Reading a nanobody interface with the UPF0102 protein EDM56_03900

The target is EDM56_03900, a bacterial protein of the UPF0102 family. The site considered here combines a helical surface, carrying both hydrophobic and acidic side chains, with a proline-containing loop and its flanking strands near the C-terminus. The binder is a nanobody of 118 residues. All structures and outcomes here are computed rather than measured, so read each effect on binding as a prediction.

Target sequence: MKGYSRSQLGQAGEDMAEAYLQEQGYEILARNFRTRHGEIDRIVRQGSTLVFVEVKTRRSLTHGTPTEAITVQKRQKLRQTALAYLQEHGGNGEILRFDVISILLQNAEPPKIEHLQNAF

Starting nanobody: EVQLVESGGGLVQPGGSLTLSCAASGSSFRIHILAWYRQAPGKKRELVAGIYVGDYTEYADSVKGRFTISRDNAKNSVYLQMNSLRAEDTAVYYCAVSKRVTGRSLHWGQGTLVTVSS

Residues are numbered sequentially along each chain, without an antibody numbering scheme. At the start, the nanobody's CDR2 loop places Tyr52 and Tyr56 between the target's helix and loop, while its Glu58 pairs with target Arg59. CDR3 brings Arg100, Val101 and Thr102 to the area around target Glu23. Each trial makes one or more swaps in the parent, meaning the best nanobody so far, and is judged against it.

Trial 1. Tyr52Leu is expected to weaken the complex with the target. In the parent, this CDR2 tyrosine rests against target Met16, Leu105 and Ala108 and hydrogen-bonds to the backbone of target Gln106 and Ala108. Leucine is hydrophobic but has neither the ring nor the hydroxyl, which may explain the loss. The variant cannot be placed reliably on the target, so its contacts are unknown. Tyr52 stays.

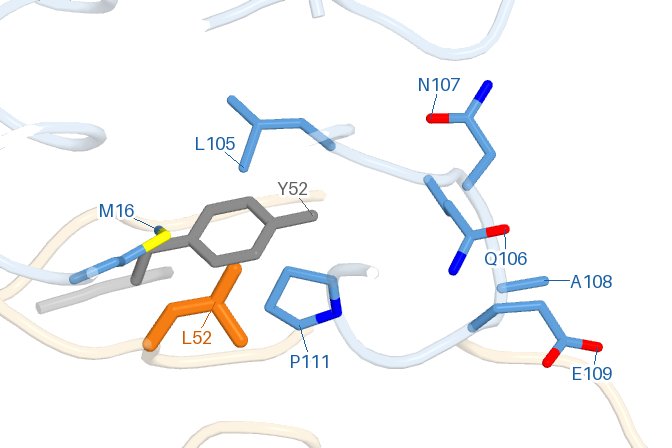
Tyr52Leu, with the old side chain gray, the new one orange, and target residues including Met16, Leu105, Gln106 and Ala108 blue. Only one of the repeated predictions is pictured each time, with dashes for its possible hydrogen bonds; the text goes by what most predictions agree on, which may be fewer bonds.

Trial 2. The binding prediction for Tyr59Met, Val101His and Thr102Asn together is a loss. Tyr59 in CDR2 has no stable contact. In CDR3, Val101 nestles among target Met16, Ala19, Tyr20 and Ile113, while Thr102 touches target Tyr20 and hydrogen-bonds to target Glu23. A larger, more polar histidine may suit the valine's hydrophobic patch poorly, but with no dependable model and several swaps, the cause remains open. The parent stands.

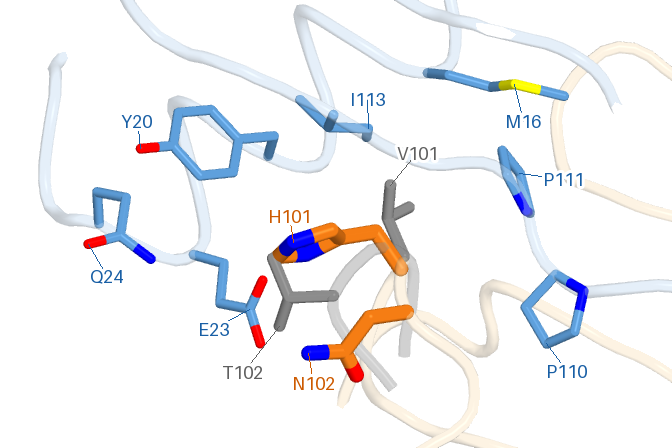
Val101His and Thr102Asn near target Met16, Tyr20, Glu23 and Ile113.

Trial 3. Following Glu58His, Ser98Val and Arg100Asn, the nanobody is predicted to bind more weakly. Besides its salt bridge, Glu58 hydrogen-bonds to the backbone of target Asn107 and Ala108. In CDR3, Ser98 only grazes target Pro110, and Arg100 lies against target Glu23. The variant's placement is uncertain, so the loss cannot be traced to any one swap, and none is kept.

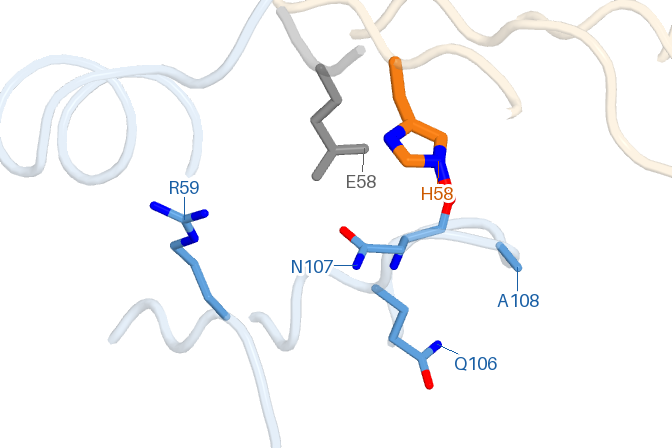
Glu58His beside target Arg59, Gln106, Asn107 and Ala108.

Trial 4. Should Ser105Gly be adopted, the target is expected to be held about as tightly. This CDR3 serine just brushes target Pro110, and glycine makes no lasting contact. Elsewhere, Tyr52 stops packing against target Ala108, Glu58 loses its bond to the backbone of target Asn107, and Val101 leaves target Met16, all without evident cost. The serine side chain seems to contribute little, and the parent is retained.

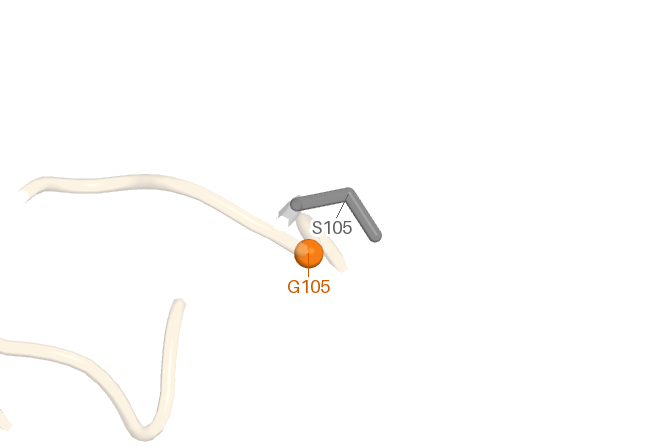
Ser105Gly, with the old binder laid onto the new pose and no target residue close enough to draw.

Trial 5. Tyr56His, Val101Ala and Leu106Glu are expected to weaken the complex. Tyr56 contacts target Gln8, Leu9, Ala12 and Leu105 and hydrogen-bonds to target Arg59. Val101 fills its hydrophobic patch, and Leu106, also in CDR3, leans on target Pro110. Shrinking the first two side chains and charging the third plausibly sacrifices nonpolar packing, although no trustworthy structure confirms this. The swaps are dropped.

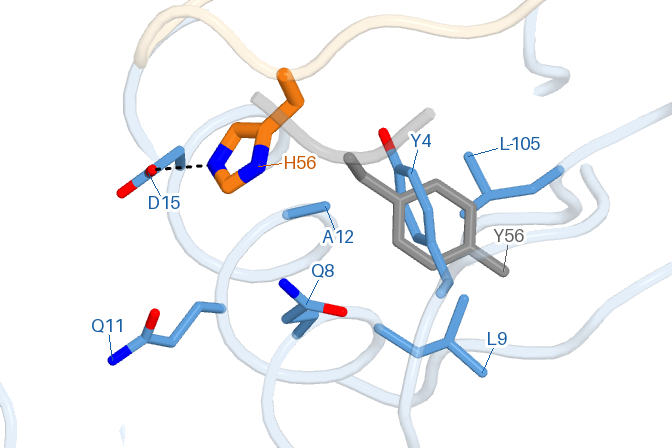
Tyr56His among target Tyr4, Gln8, Leu9, Ala12 and Leu105.

Trial 6. The binding prediction for Arg100His is a gain. Arginine merely lies against target Glu23, whereas histidine also hydrogen-bonds to it. The nanobody shifts as well. Tyr52 trades target Met16 and Leu105, and its bond to the backbone of target Ala108, for packing on target Pro110 and Pro111, while Val53 reaches target Ala19. The benefit could come from the new bond or from this reseating. The variant becomes the parent.

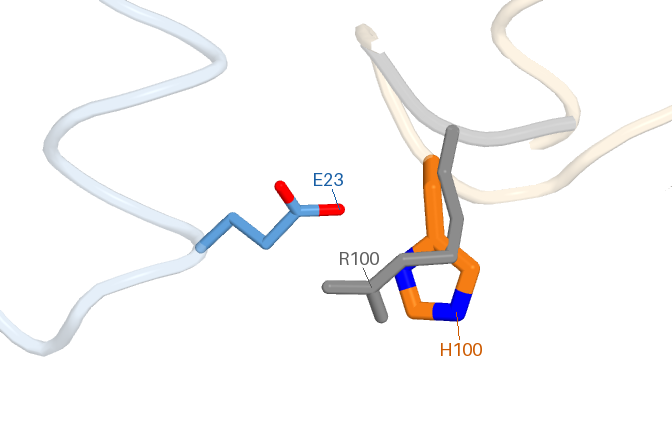
Arg100His next to target Glu23.

Trial 7. Following Glu58Asn, the nanobody is predicted to bind more strongly. Glutamate's salt bridge with target Arg59 and its bond to the backbone of target Ala108 give way to hydrogen bonds with the backbone of target Gln106 and Glu109. Framework Leu47 gains contact with target Glu109, and Tyr56 gains target Ala12 while losing its bond to target Arg59. An amide both donates and accepts hydrogen bonds, which probably suits this loop backbone better than a carboxylate does. Asn58 is carried forward alongside His100.

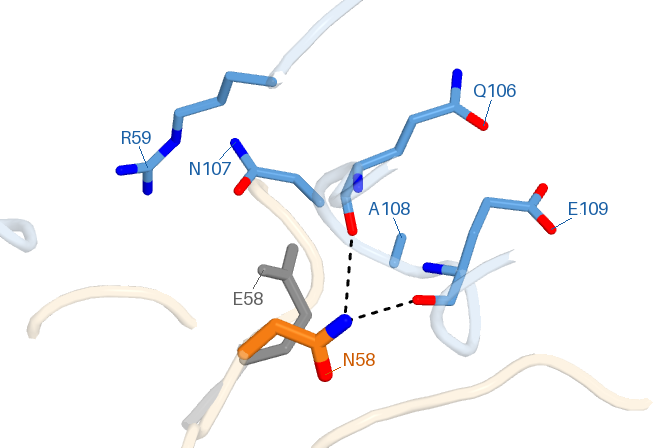
Glu58Asn with target Arg59 and the target loop from Gln106 to Glu109.

Trial 8. Should Tyr52Phe, Tyr56Arg and Val101Pro be adopted, the target is expected to be held far more weakly. Phenylalanine preserves the ring that meets target Pro110 and Pro111. Arginine, however, brings charge to a largely nonpolar patch of target Tyr4, Leu9, Ala12, Met16 and Leu105. Proline lacks the backbone NH through which Val101 presumably bonds to target Glu23. These last two are reasonable suspects, but neither is isolated and the variant has no reliable pose. The parent is unchanged.

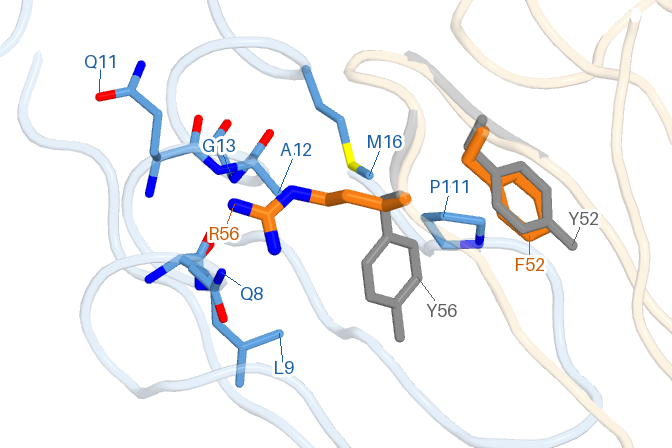
Tyr56Arg and Tyr52Phe, with the variant laid onto the earlier design's pose, near target Leu9, Ala12, Met16 and Pro111.

Trial 9. Asn58Asp is expected to weaken the complex. Aspartate bonds to the backbone of target Ala108 instead of target Gln106 and Glu109. Leu47 also loses target Glu109, and Val101 loses both its contact with target Tyr20 and its backbone bond to target Glu23. Since asparagine and aspartate are nearly the same shape, the likely cause is the added charge or the missing hydrogen-bond donor. Asn58 stays.

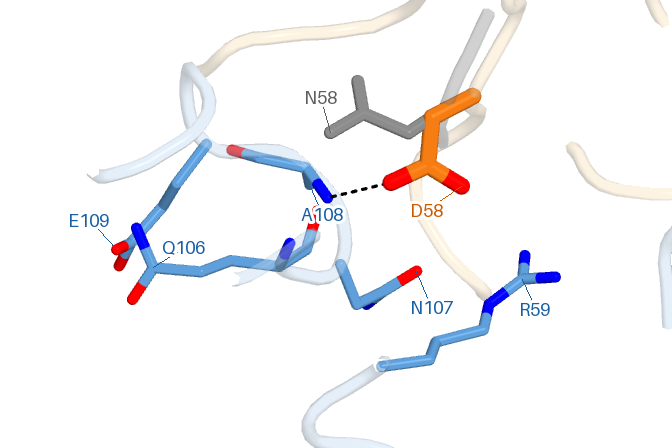
Asn58Asp beside target Arg59, Gln106, Ala108 and Glu109.

Trial 10. The binding prediction for Thr57Ile is essentially no change. In the parent, this CDR2 threonine hydrogen-bonds to target Tyr4 through both its backbone and its side chain. Isoleucine keeps only the backbone bond, which suggests that the hydroxyl is dispensable. The swap is not carried forward.

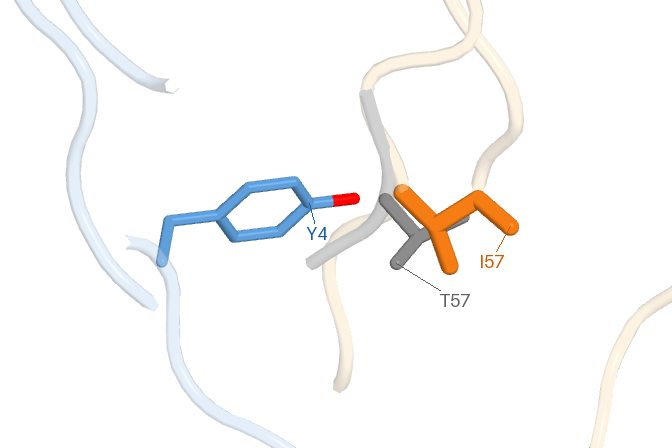
Thr57Ile next to target Tyr4.

Trial 11. Following Tyr52Phe, Val53Gln and Tyr56Glu, the nanobody is predicted to bind far more weakly. The parent's Tyr52 sits on the target prolines, Val53 on target Asp15, Met16 and Ala19, and Tyr56 on the patch around target Leu9. Glutamine and glutamate would be costly to bury against such mostly nonpolar surfaces. That remains an inference, because no convincing bound arrangement emerges and the swaps come together. All are discarded.

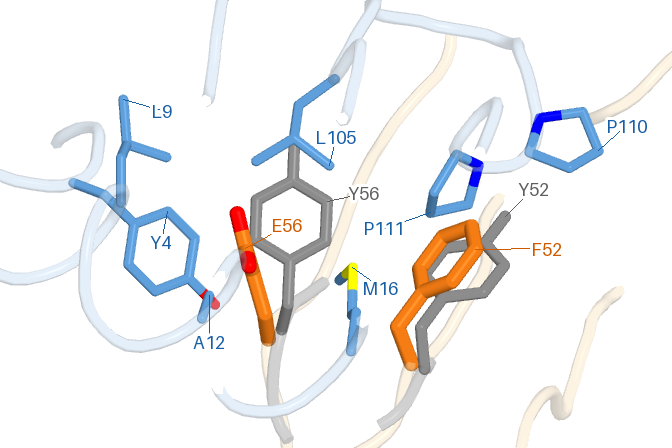
Tyr56Glu and Tyr52Phe, with the variant laid onto the earlier design's pose, near target Tyr4, Leu9, Met16, Pro110 and Pro111.

Trial 12. Should Phe29Ser, Ile31Phe and His100Arg be adopted, the target is expected to be held more tightly. Positions 29 and 31 in CDR1 make no persistent target contact before or after. The restored Arg100 replaces histidine's hydrogen bond to target Glu23 with a salt bridge, which the starting arginine lacked, and Thr102 moves from target Tyr20 to target Ile113. The charge pairing may help, but indirect effects from CDR1 cannot be separated from it. All three swaps enter the parent.

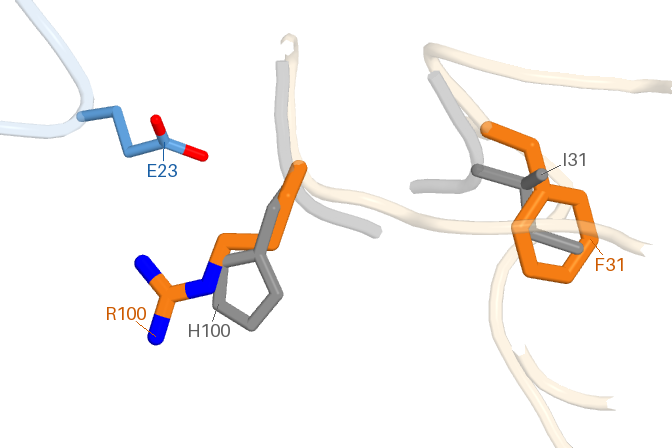
His100Arg and Ile31Phe, shown with target Glu23.

Trial 13. Phe31Tyr, Thr57Ile and Arg100His are expected to leave the complex about as stable as before. Position 31 still has no regular partner, Ile57 keeps only the backbone bond to target Tyr4, and His100 exchanges the salt bridge with target Glu23 for a hydrogen bond. Read with trials 6 and 12, this suggests that either residue can serve at position 100 when it makes a polar interaction with that glutamate. The parent stands.

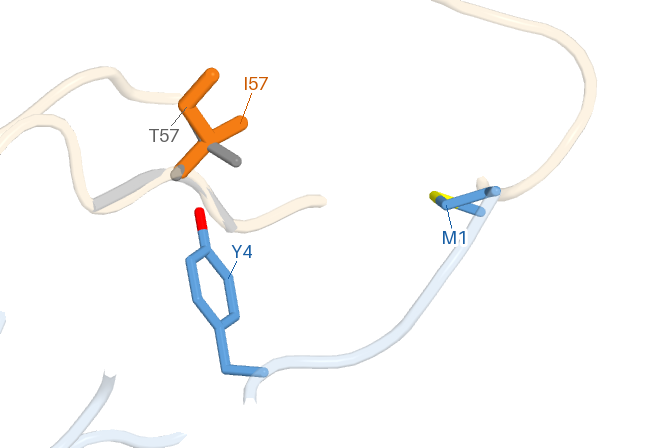
Thr57Ile near target Met1 and Tyr4.

Trial 14. The binding prediction for Tyr56Met is a loss. Methionine touches target Tyr4, Leu9, Met16 and Leu105, just as tyrosine does, and adds target Ala12, so the contacts alone do not explain the result. A rigid, flat ring may fill this patch better than a flexible chain that must become ordered on binding. Tyr56 stays.

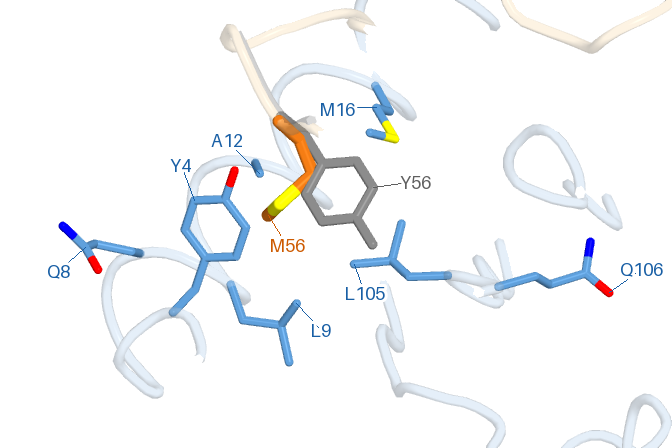
Tyr56Met among target Tyr4, Leu9, Ala12, Met16 and Leu105.

Trial 15. Following Tyr56Gln, the nanobody is predicted to bind far more weakly. Tyrosine covers the patch around target Leu9 and Leu105, whereas the glutamine variant cannot be positioned with confidence. Glutamine is close to methionine in length but polar, so its larger penalty suggests that hydrophobicity matters here in addition to shape. The swap is rejected.

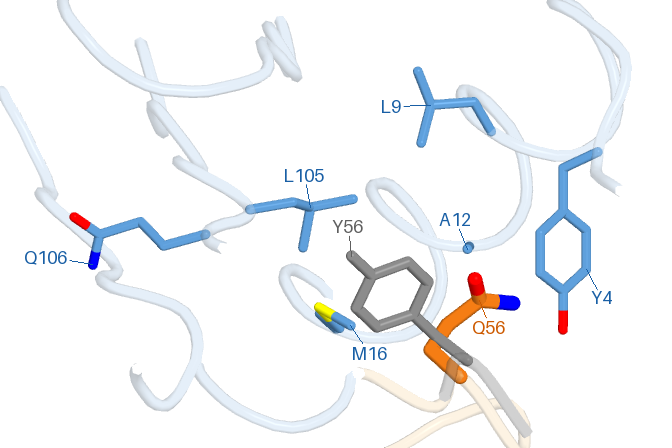
Tyr56Gln with target Tyr4, Leu9, Met16 and Leu105.

Trial 16. Should Tyr52Ser be adopted, the target is expected to be held far more weakly. Tyr52 lies on target Pro110 and Pro111, and aromatic faces generally pair well with proline rings. Serine is probably too small to replace that surface, though the variant's own contacts are unresolved. The leucine of trial 1, tested in the earlier pose, also lacks a ring. Tyr52 is retained.

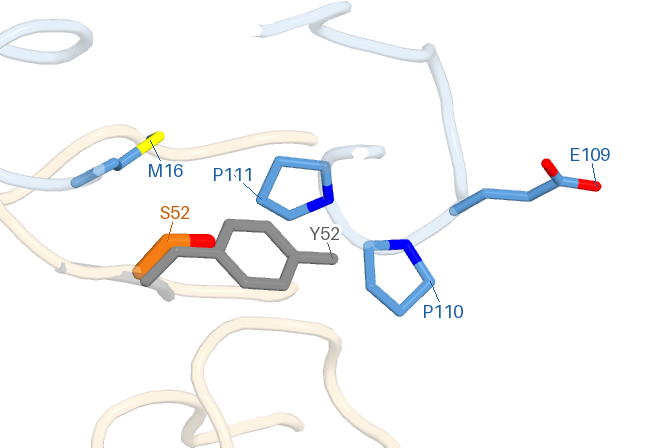
Tyr52Ser near target Met16, Glu109, Pro110 and Pro111.

Trial 17. Asn58Asp, now made in the parent from trial 12, is expected to weaken the complex. Bonds to the backbone of target Gln106 and Glu109 again give way to bonding with the backbone of target Ala108. This time no contacts are lost elsewhere, which supports a local preference for the neutral amide. Asn58 stays.

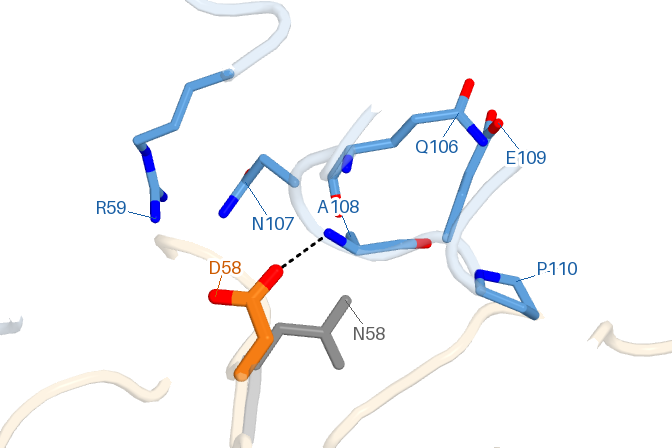
Asn58Asp with target Arg59 and the target loop from Gln106 to Pro110.

The best design overall is the one from trial 12. It differs from the start by Phe29Ser, Ile31Phe and Glu58Asn, with position 100 back at arginine. Its predicted binding is far better than that of the starting nanobody, and its interface is modelled with moderate confidence.

Final nanobody: EVQLVESGGGLVQPGGSLTLSCAASGSSSRFHILAWYRQAPGKKRELVAGIYVGDYTNYADSVKGRFTISRDNAKNSVYLQMNSLRAEDTAVYYCAVSKRVTGRSLHWGQGTLVTVSS

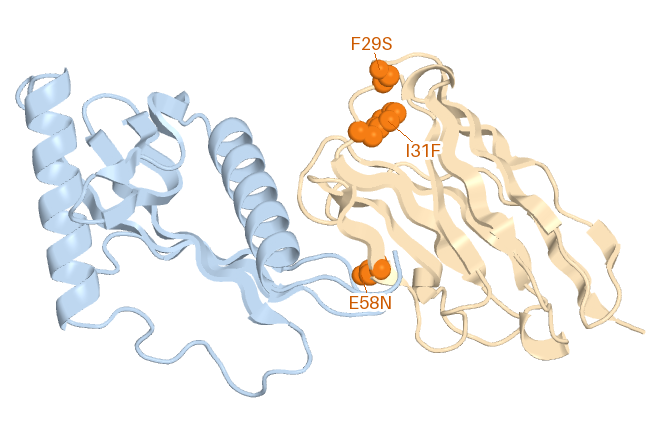
The whole final complex, with the target pale blue, the binder pale orange, and the side chains that differ from the start as orange spheres.

The predictions favor a binder whose CDR2 carries much of the interface. They prefer tyrosine at position 52, against target Pro110 and Pro111, and at position 56, against target Tyr4, Leu9, Met16 and Leu105. Phenylalanine at 52 appears only alongside other swaps, so the value of that hydroxyl is unsettled. At position 58 they favor a neutral amide that bonds to the target's loop backbone, even at the price of a salt bridge.

Along the target helix, the favored design places small hydrophobic side chains, Val53 and Val101, against target Met16 and Ala19, although neither valine is tested alone. It engages target Glu23 through the backbone of Val101 and the side chain at 100, where arginine or histidine appears suitable. The binder's side chains at 57 and 105 seem more forgiving.

The predictions argue against removing the ring at 52 or 56, putting a polar chain such as glutamine at 56, and placing an acid at 58. More tentatively, since the evidence comes from combined swaps, they also disfavor charge at 56, polar replacements for either valine, and alanine or proline at 101.